User: The target is pyroglutamyl-peptidase 1 from Psyllidae: MAQAVELDTDTRGETSNALDVTASFKVLITGFGPFKTHTINPSWEAVSLLPDRIPNTNIEIVKEQIQVSYNYVDVTVPALWKKYNPDLVIHVGVSDMADKITLEVCGHRDNYASEDIYRKLPPNLKCKAAELCQCTDSIDVIKTALDVESLVKEFQTNKANINQVLDIDISRVDVCVSSNAGRYLCEYIYYTSLCLDNNRCLFIHVPTINSPYSLQELTQSLLCIIYIISQGQLSK

The starting nanobody, numbered sequentially like the target, is: QVQLVESGGGLVQAEGSLRLSCLVSGDQFIVFTPGWYRQAPGKQREFVARILGSGSTEYADSVRGRFTISKDNSKKTLYLQMGSLQPEDTAVYYCRLSFAESYWGQGTQVTVSS

Structure prediction before any mutation:
Amino acid sequence: MAQAVELDTDTRGETSNALDVTASFKVLITGFGPFKTHTINPSWEAVSLLPDRIPNTNIEIVKEQIQVSYNYVDVTVPALWKKYNPDLVIHVGVSDMADKITLEVCGHRDNYASEDIYRKLPPNLKCKAAELCQCTDSIDVIKTALDVESLVKEFQTNKANINQVLDIDISRVDVCVSSNAGRYLCEYIYYTSLCLDNNRCLFIHVPTINSPYSLQELTQSLLCIIYIISQGQLSK
Amino acid sequence: QVQLVESGGGLVQAEGSLRLSCLVSGDQFIVFTPGWYRQAPGKQREFVARILGSGSTEYADSVRGRFTISKDNSKKTLYLQMGSLQPEDTAVYYCRLSFAESYWGQGTQVTVSS
């Protein structure tokens, strides 16, 4: 690596990995728009309540609602990555089957056989973003490079401290891991972002509101996960 | 932005009752953890009661069994029903909303005479 330009520290003399409180850590987080009987999708309800910034931190949160549409994802998600150039992307979707907040470790390319809100399917039932991947490995499944195991452990073992730091209460909230995001728009958007940069994205499934967690608990859990990932990235 | 307005304070005889209200302005009342705190003259502000994300309630030992916290999400209002009041309950009572940071009202005076 010929990155000799970092030796030019002429203006600031920075030599440590200490946090720069004037630089923001930008998180793009998305929830889905209306679908079937959901006039307001629980994933968007939870995401939309997040603050624009975590006070006393450099963490900025940008929130976007995504249509349940293959074409919308294909066009808009890459544009959002470019528009915001985020340090972290989190996609949030609802799962009627989940009883815990579920962290998805991977997204699959194939078998998108369920019609979107416009009754459309992706060509060949595959995620279009696969055309953009330049990996030497197989692209039929792409894993996030985020350390999901450590994230789950931190969530479970450090709740009391994080509750105090963020002024929240997620004491009864639990998280789990999944490798099957369901081959619909949730997995489609995840695979799309994984193709763009698997080092900086995660998908979170949330249960429906009050089954078992309140909307407040869902939003607070998203804030906790943002905090954990962002603090881990800044300490590298 | 969030603004909190407490009401319902006043002068009451020992063993009496009062109901405090905190009206919250702003779009996102439901996301906050609401609570009541109080500050007696010459003392530090202390916790009184709060409603947790699960819906359960938490009370300071000094008020447990005498005070009841509740909320009405549709009216964006937090309540504190105070019973069996004693002179030691004399304080300025503050409502608090917390999520990422804390927001405080300006307080309402409660005075319990013997």

Reply: All structures and outcomes here are computational predictions, judged at the interface rather than measured.

User: The first round is Leu52→Ile in the binder's CDR2, where leucine grazes target Asp169. Is it better, worse or a tie?

Reply: Worse, as predicted, so the starting design remains the incumbent. The variant has no reliable placement on the target. Branching nearer the backbone may disturb the loop.

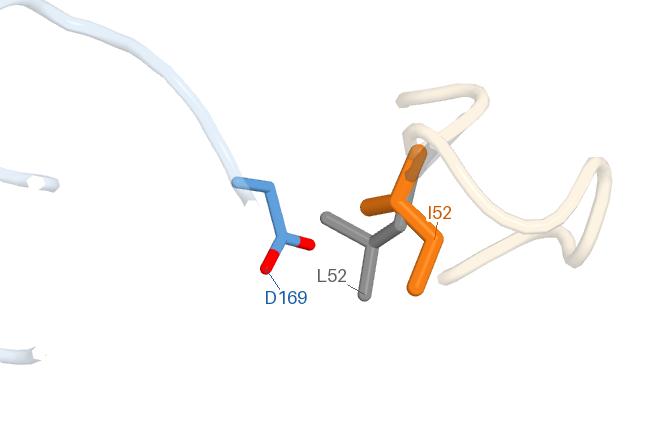
Leu52→Ile beside target Asp169, with the old side chain gray, the new one orange and the target blue. Throughout, dashed lines are the polar contacts of just the one model drawn; only those that persist from model to model count as bonds in the text.

User: Next, Leu52→Val comes with Ser98→Glu in CDR3. The leucine brushes target Asp169, and the serine rests against target Asp167. Does this damage binding?

Reply: It does; predicted binding suffers greatly, and the bound arrangement is uncertain. Glutamate could repel target Asp167, though valine may share the blame.

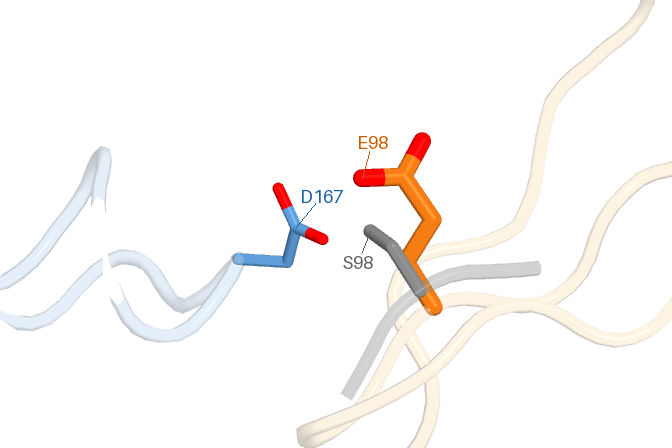
Ser98→Glu beside target Asp167.

User: Binder Ser54 lies against target Arg172 and makes a backbone hydrogen bond to target Glu217. How does binding shift, if at all, with Ser54→Ala?

Reply: It shifts far downward in the prediction, with no dependable pose. Alanine removes only the hydroxyl, which suggests that this charged patch prefers a polar neighbor.

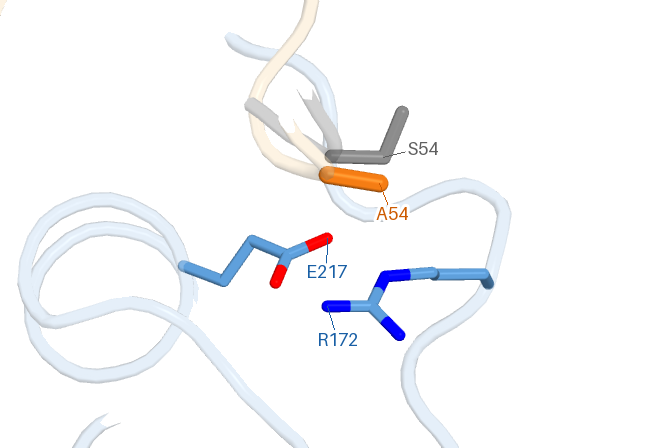
Ser54→Ala with target Arg172 and Glu217.

User: In the binder's CDR1, Phe32 makes a backbone hydrogen bond to target Gln216. Tag Phe32→Ala as better, worse or a tie.

Reply: Better, by prediction, and it becomes the incumbent. Alanine only skims target Gln216 and Gln220, and binder Gln28 loses its contact with target Leu49. These contacts don't explain the gain; perhaps the loop settles more easily without the bulky ring.

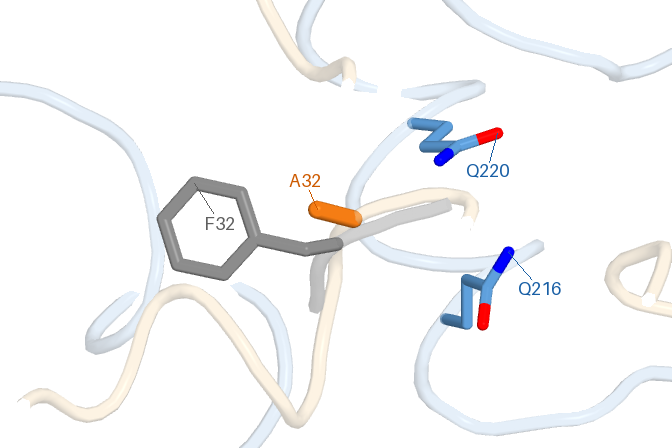
Phe32→Ala with target Gln216 and Gln220.

User: Binder Gln28 now has no lasting contact with the target. Does Gln28→Leu harm binding?

Reply: It doesn't; modelled binding improves, and Leu28 joins Ala32 in the incumbent. Leucine makes no lasting contact either, so the benefit may be indirect.

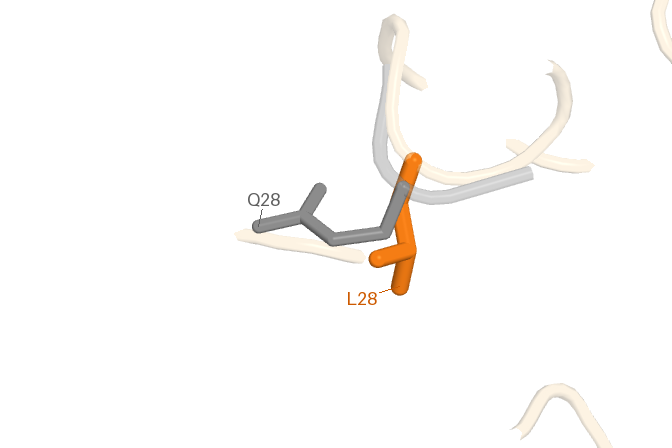
Gln28→Leu, with no target residue near enough to draw.

User: Binder Ser98 sits against target Asp167, while binder Phe99 nestles among target Pro51, Ile168, Thr219, Gln220 and Leu223. Which way, if any, does binding move with Ser98→Asp and Phe99→Met?

Reply: Predicted binding moves sharply downward. Aspartate puts a negative charge beside target Asp167, whose salt bridge with binder Arg96 disappears. Of the ring's target partners, methionine keeps only Leu223. Both repulsion and lost packing are plausible causes, and this round cannot separate them.

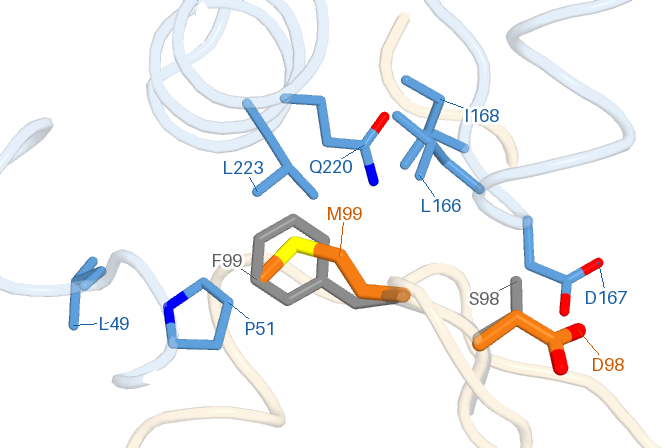
Ser98→Asp and Phe99→Met with target residues including Pro51, Asp167, Ile168 and Leu223.

User: Binder Ala100 touches target Pro55 and shares a backbone-to-backbone hydrogen bond with target Leu166. Binder Ser102 hydrogen-bonds to target Asp167. Is Ala100→Gly with Ser102→Glu better, worse or a tie?

Reply: Far worse in the prediction, with no trustworthy pose. Glycine removes a packing methyl group and may loosen CDR3, while glutamate again brings an acid toward target Asp167. Either could be responsible.

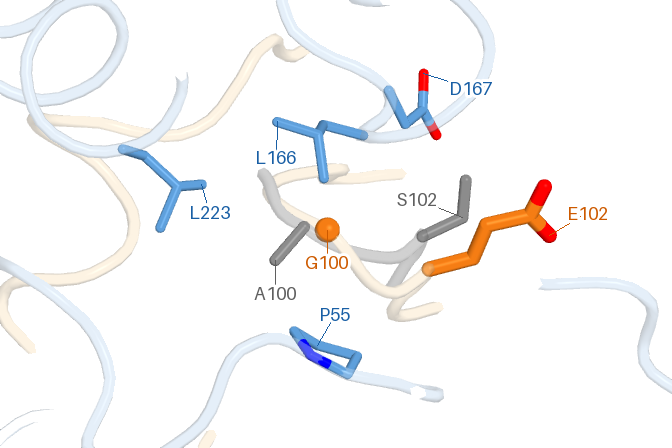
Ala100→Gly and Ser102→Glu with target Pro55, Leu166, Asp167 and Leu223.

User: Phe99→Val alone replaces the ring lying among target Pro51, Ile168, Thr219, Gln220 and Leu223. Assess whether that damages binding.

Reply: It does; computed binding suffers. Valine only grazes target Pro55, Leu166, Ile168 and Leu223, and the nanobody shifts. Binder Leu28 and Ile30 gain contacts with target Pro51 and Gln216, respectively, but binder Val31 leaves target Leu49, and binder Thr33 and Ser102 lose their hydrogen bonds. Valine is probably too short to anchor this largely hydrophobic site.

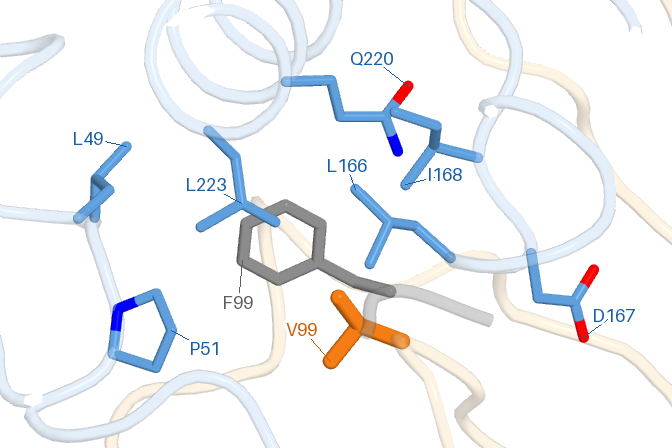
Phe99→Val with target residues including Pro51, Leu166, Ile168 and Leu223.

User: Binder Ile30 leans on target Leu49 and Leu215, and binder Ala100 meets target Pro55 and Leu166. Can you tell me whether binding shifts with Ile30→Val and Ala100→Trp?

Reply: It is predicted to shift steeply downward, and no reliable complex emerges. Valine may weaken packing against the leucines, or tryptophan's large, rigid rings may not fit.

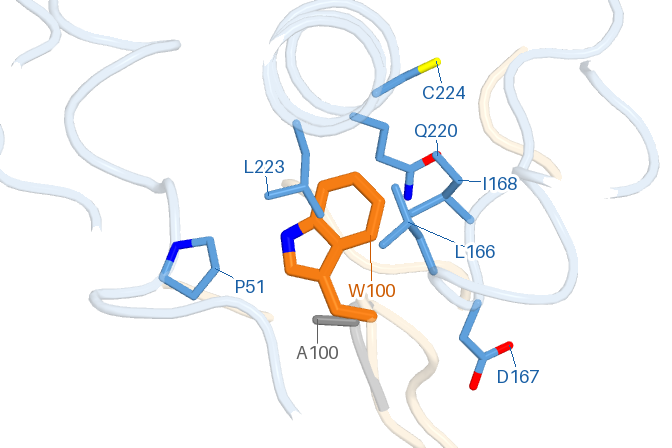
Ala100→Trp laid onto the incumbent's pose, with target residues including Pro51, Leu166, Ile168 and Leu223.

User: Binder Leu28 has no consistent target partner. How would you tag Leu28→Gly: better, worse or a tie?

Reply: Far worse, according to the prediction. Glycine has no consistent partner either, so contacts offer no explanation. Its flexibility might make CDR1 harder to hold in shape.

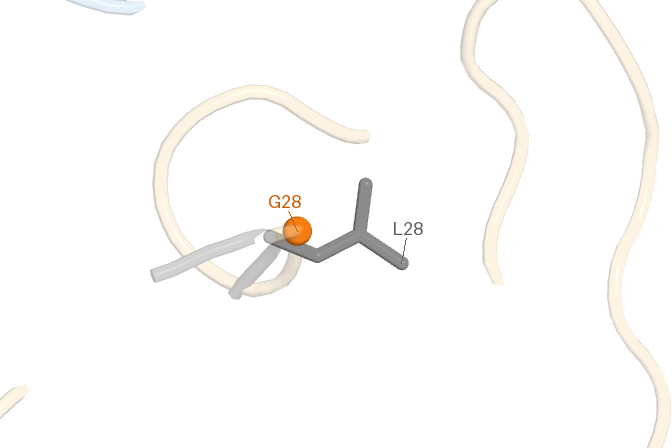
Leu28→Gly, with no target residue near enough to draw.

User: Binder Ile30 contacts target Leu49 and Leu215, and binder Gly53 makes a backbone hydrogen bond to target Ser214. Do Ile30→Tyr and Gly53→Gln together hurt binding?

Reply: They do; expected binding suffers badly, and the variant cannot be placed with confidence. Both changes add bulk, so crowding at either site is possible, especially where glycine lets the backbone approach the target.

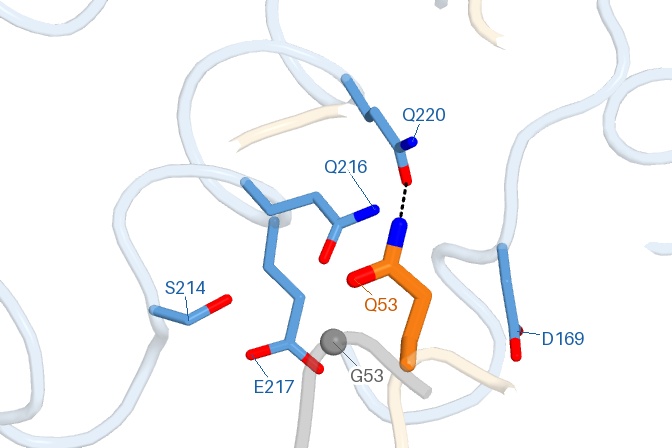
Gly53→Gln with target residues including Asp169, Ser214 and Glu217.

User: Binder Glu101 rests on target Pro55, and binder Ser102 hydrogen-bonds to target Asp167. How does binding shift, if at all, with Glu101→Thr and Ser102→Ala?

Reply: Predicted binding doesn't shift appreciably, so the incumbent stays. Threonine still rests on target Pro55. Target Asp167 takes a backbone hydrogen bond from the alanine and a new hydrogen bond from binder Ser98, which may make up for the lost hydroxyl.

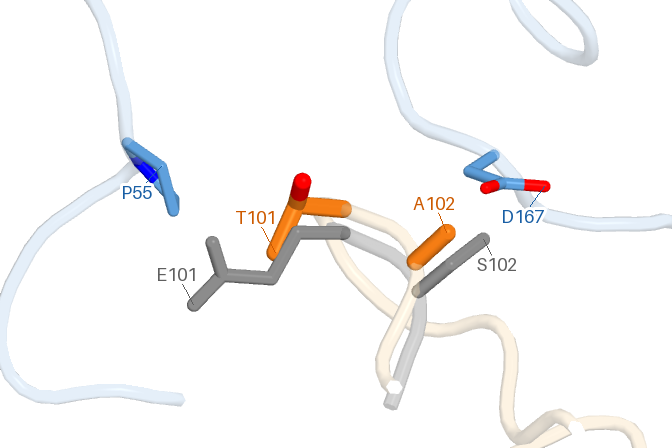
Glu101→Thr and Ser102→Ala with target Pro55 and Asp167.

User: Binder Leu28 lacks a steady partner, while binder Ala100 touches target Pro55 and bonds to the backbone of target Leu166. Is Leu28→Thr with Ala100→Leu better, worse or a tie?

Reply: Far better, by prediction, and both changes enter the incumbent. Binder Leu100 keeps alanine's contacts and adds packing against target Pro51, Leu166 and Leu223, while Thr28 finds no steady partner. Binder Ser98 trades packing for a hydrogen bond to target Asp167, binder Ser102 loses its own, and binder Phe99 leaves target Thr219. Leucine probably fills hydrophobic space that alanine leaves open, although neither change is tested alone.

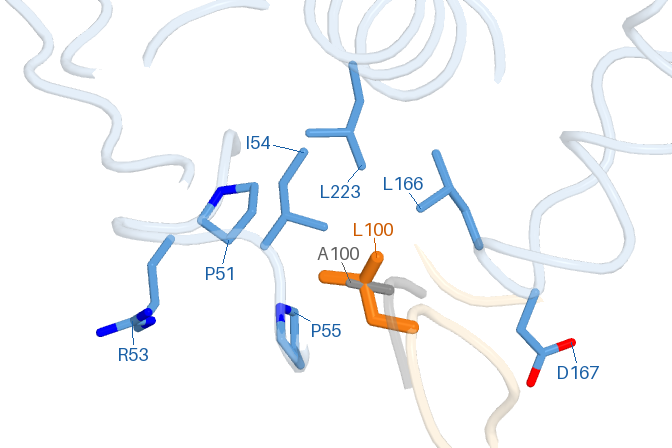
Ala100→Leu with target residues including Pro51, Pro55, Leu166 and Leu223.

User: Binder Val31 fits against target Leu49 and Thr219 and makes a backbone hydrogen bond to target Gln220. Does Val31→Phe damage binding?

Reply: It does; modelled binding suffers severely, leaving no convincing pose. The ring is probably too large for the space valine occupies.

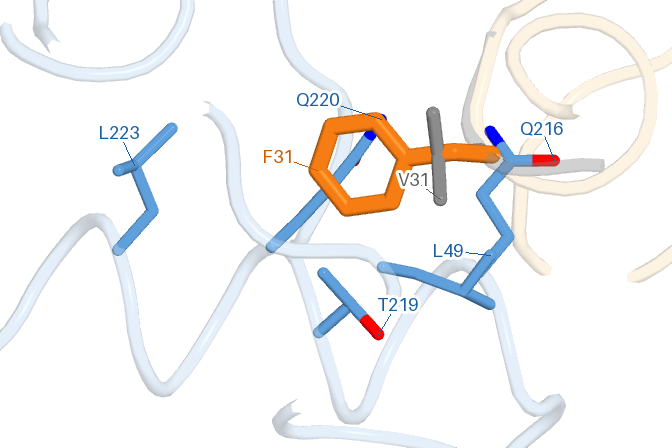
Val31→Phe laid onto the incumbent's pose, with target residues including Leu49, Thr219 and Gln220.

User: Which design is best overall?

Reply: The one carrying Gln28→Thr, Phe32→Ala and Ala100→Leu. It is predicted to bind far better than the start, with a confidently modelled interface. Its sequence is: QVQLVESGGGLVQAEGSLRLSCLVSGDTFIVATPGWYRQAPGKQREFVARILGSGSTEYADSVRGRFTISKDNSKKTLYLQMGSLQPEDTAVYYCRLSFLESYWGQGTQVTVSS

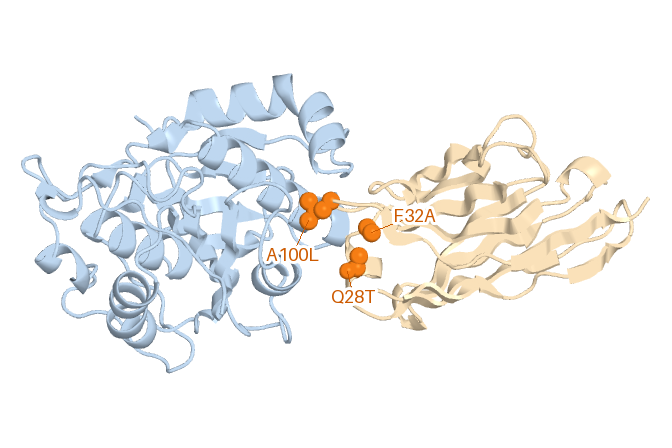
The final complex, with the target pale blue, the binder pale orange and side chains differing from the start as orange spheres.

User: What does this target want from a binder?

Reply: The predictions favor hydrophobic side chains of well-matched size. In CDR3, aromatic Phe99 and aliphatic Leu100 cover target Pro51, Pro55, Leu166, Ile168 and Leu223. In CDR1, Ile30 and Val31 cover target Leu49, Leu215 and Thr219, and alanine is preferred to phenylalanine at binder position 32.

Polar contacts complete the interface. Binder Arg96 and Ser98 offer a positive charge and a hydrogen bond to target Asp167, and binder Thr33 bonds to target Gln216. The binder's small Gly53 and Ser54 make backbone hydrogen bonds with target Asp169, Ser214 and Glu217.

On the binder, the predictions disfavor shrinking Phe99, an aromatic ring at 31, glycine at 28, isoleucine at 52 and alanine at 54. Paired changes also suggest, less certainly, avoiding acids near target Asp167, extra bulk at binder positions 30 and 53, and glycine or tryptophan at 100.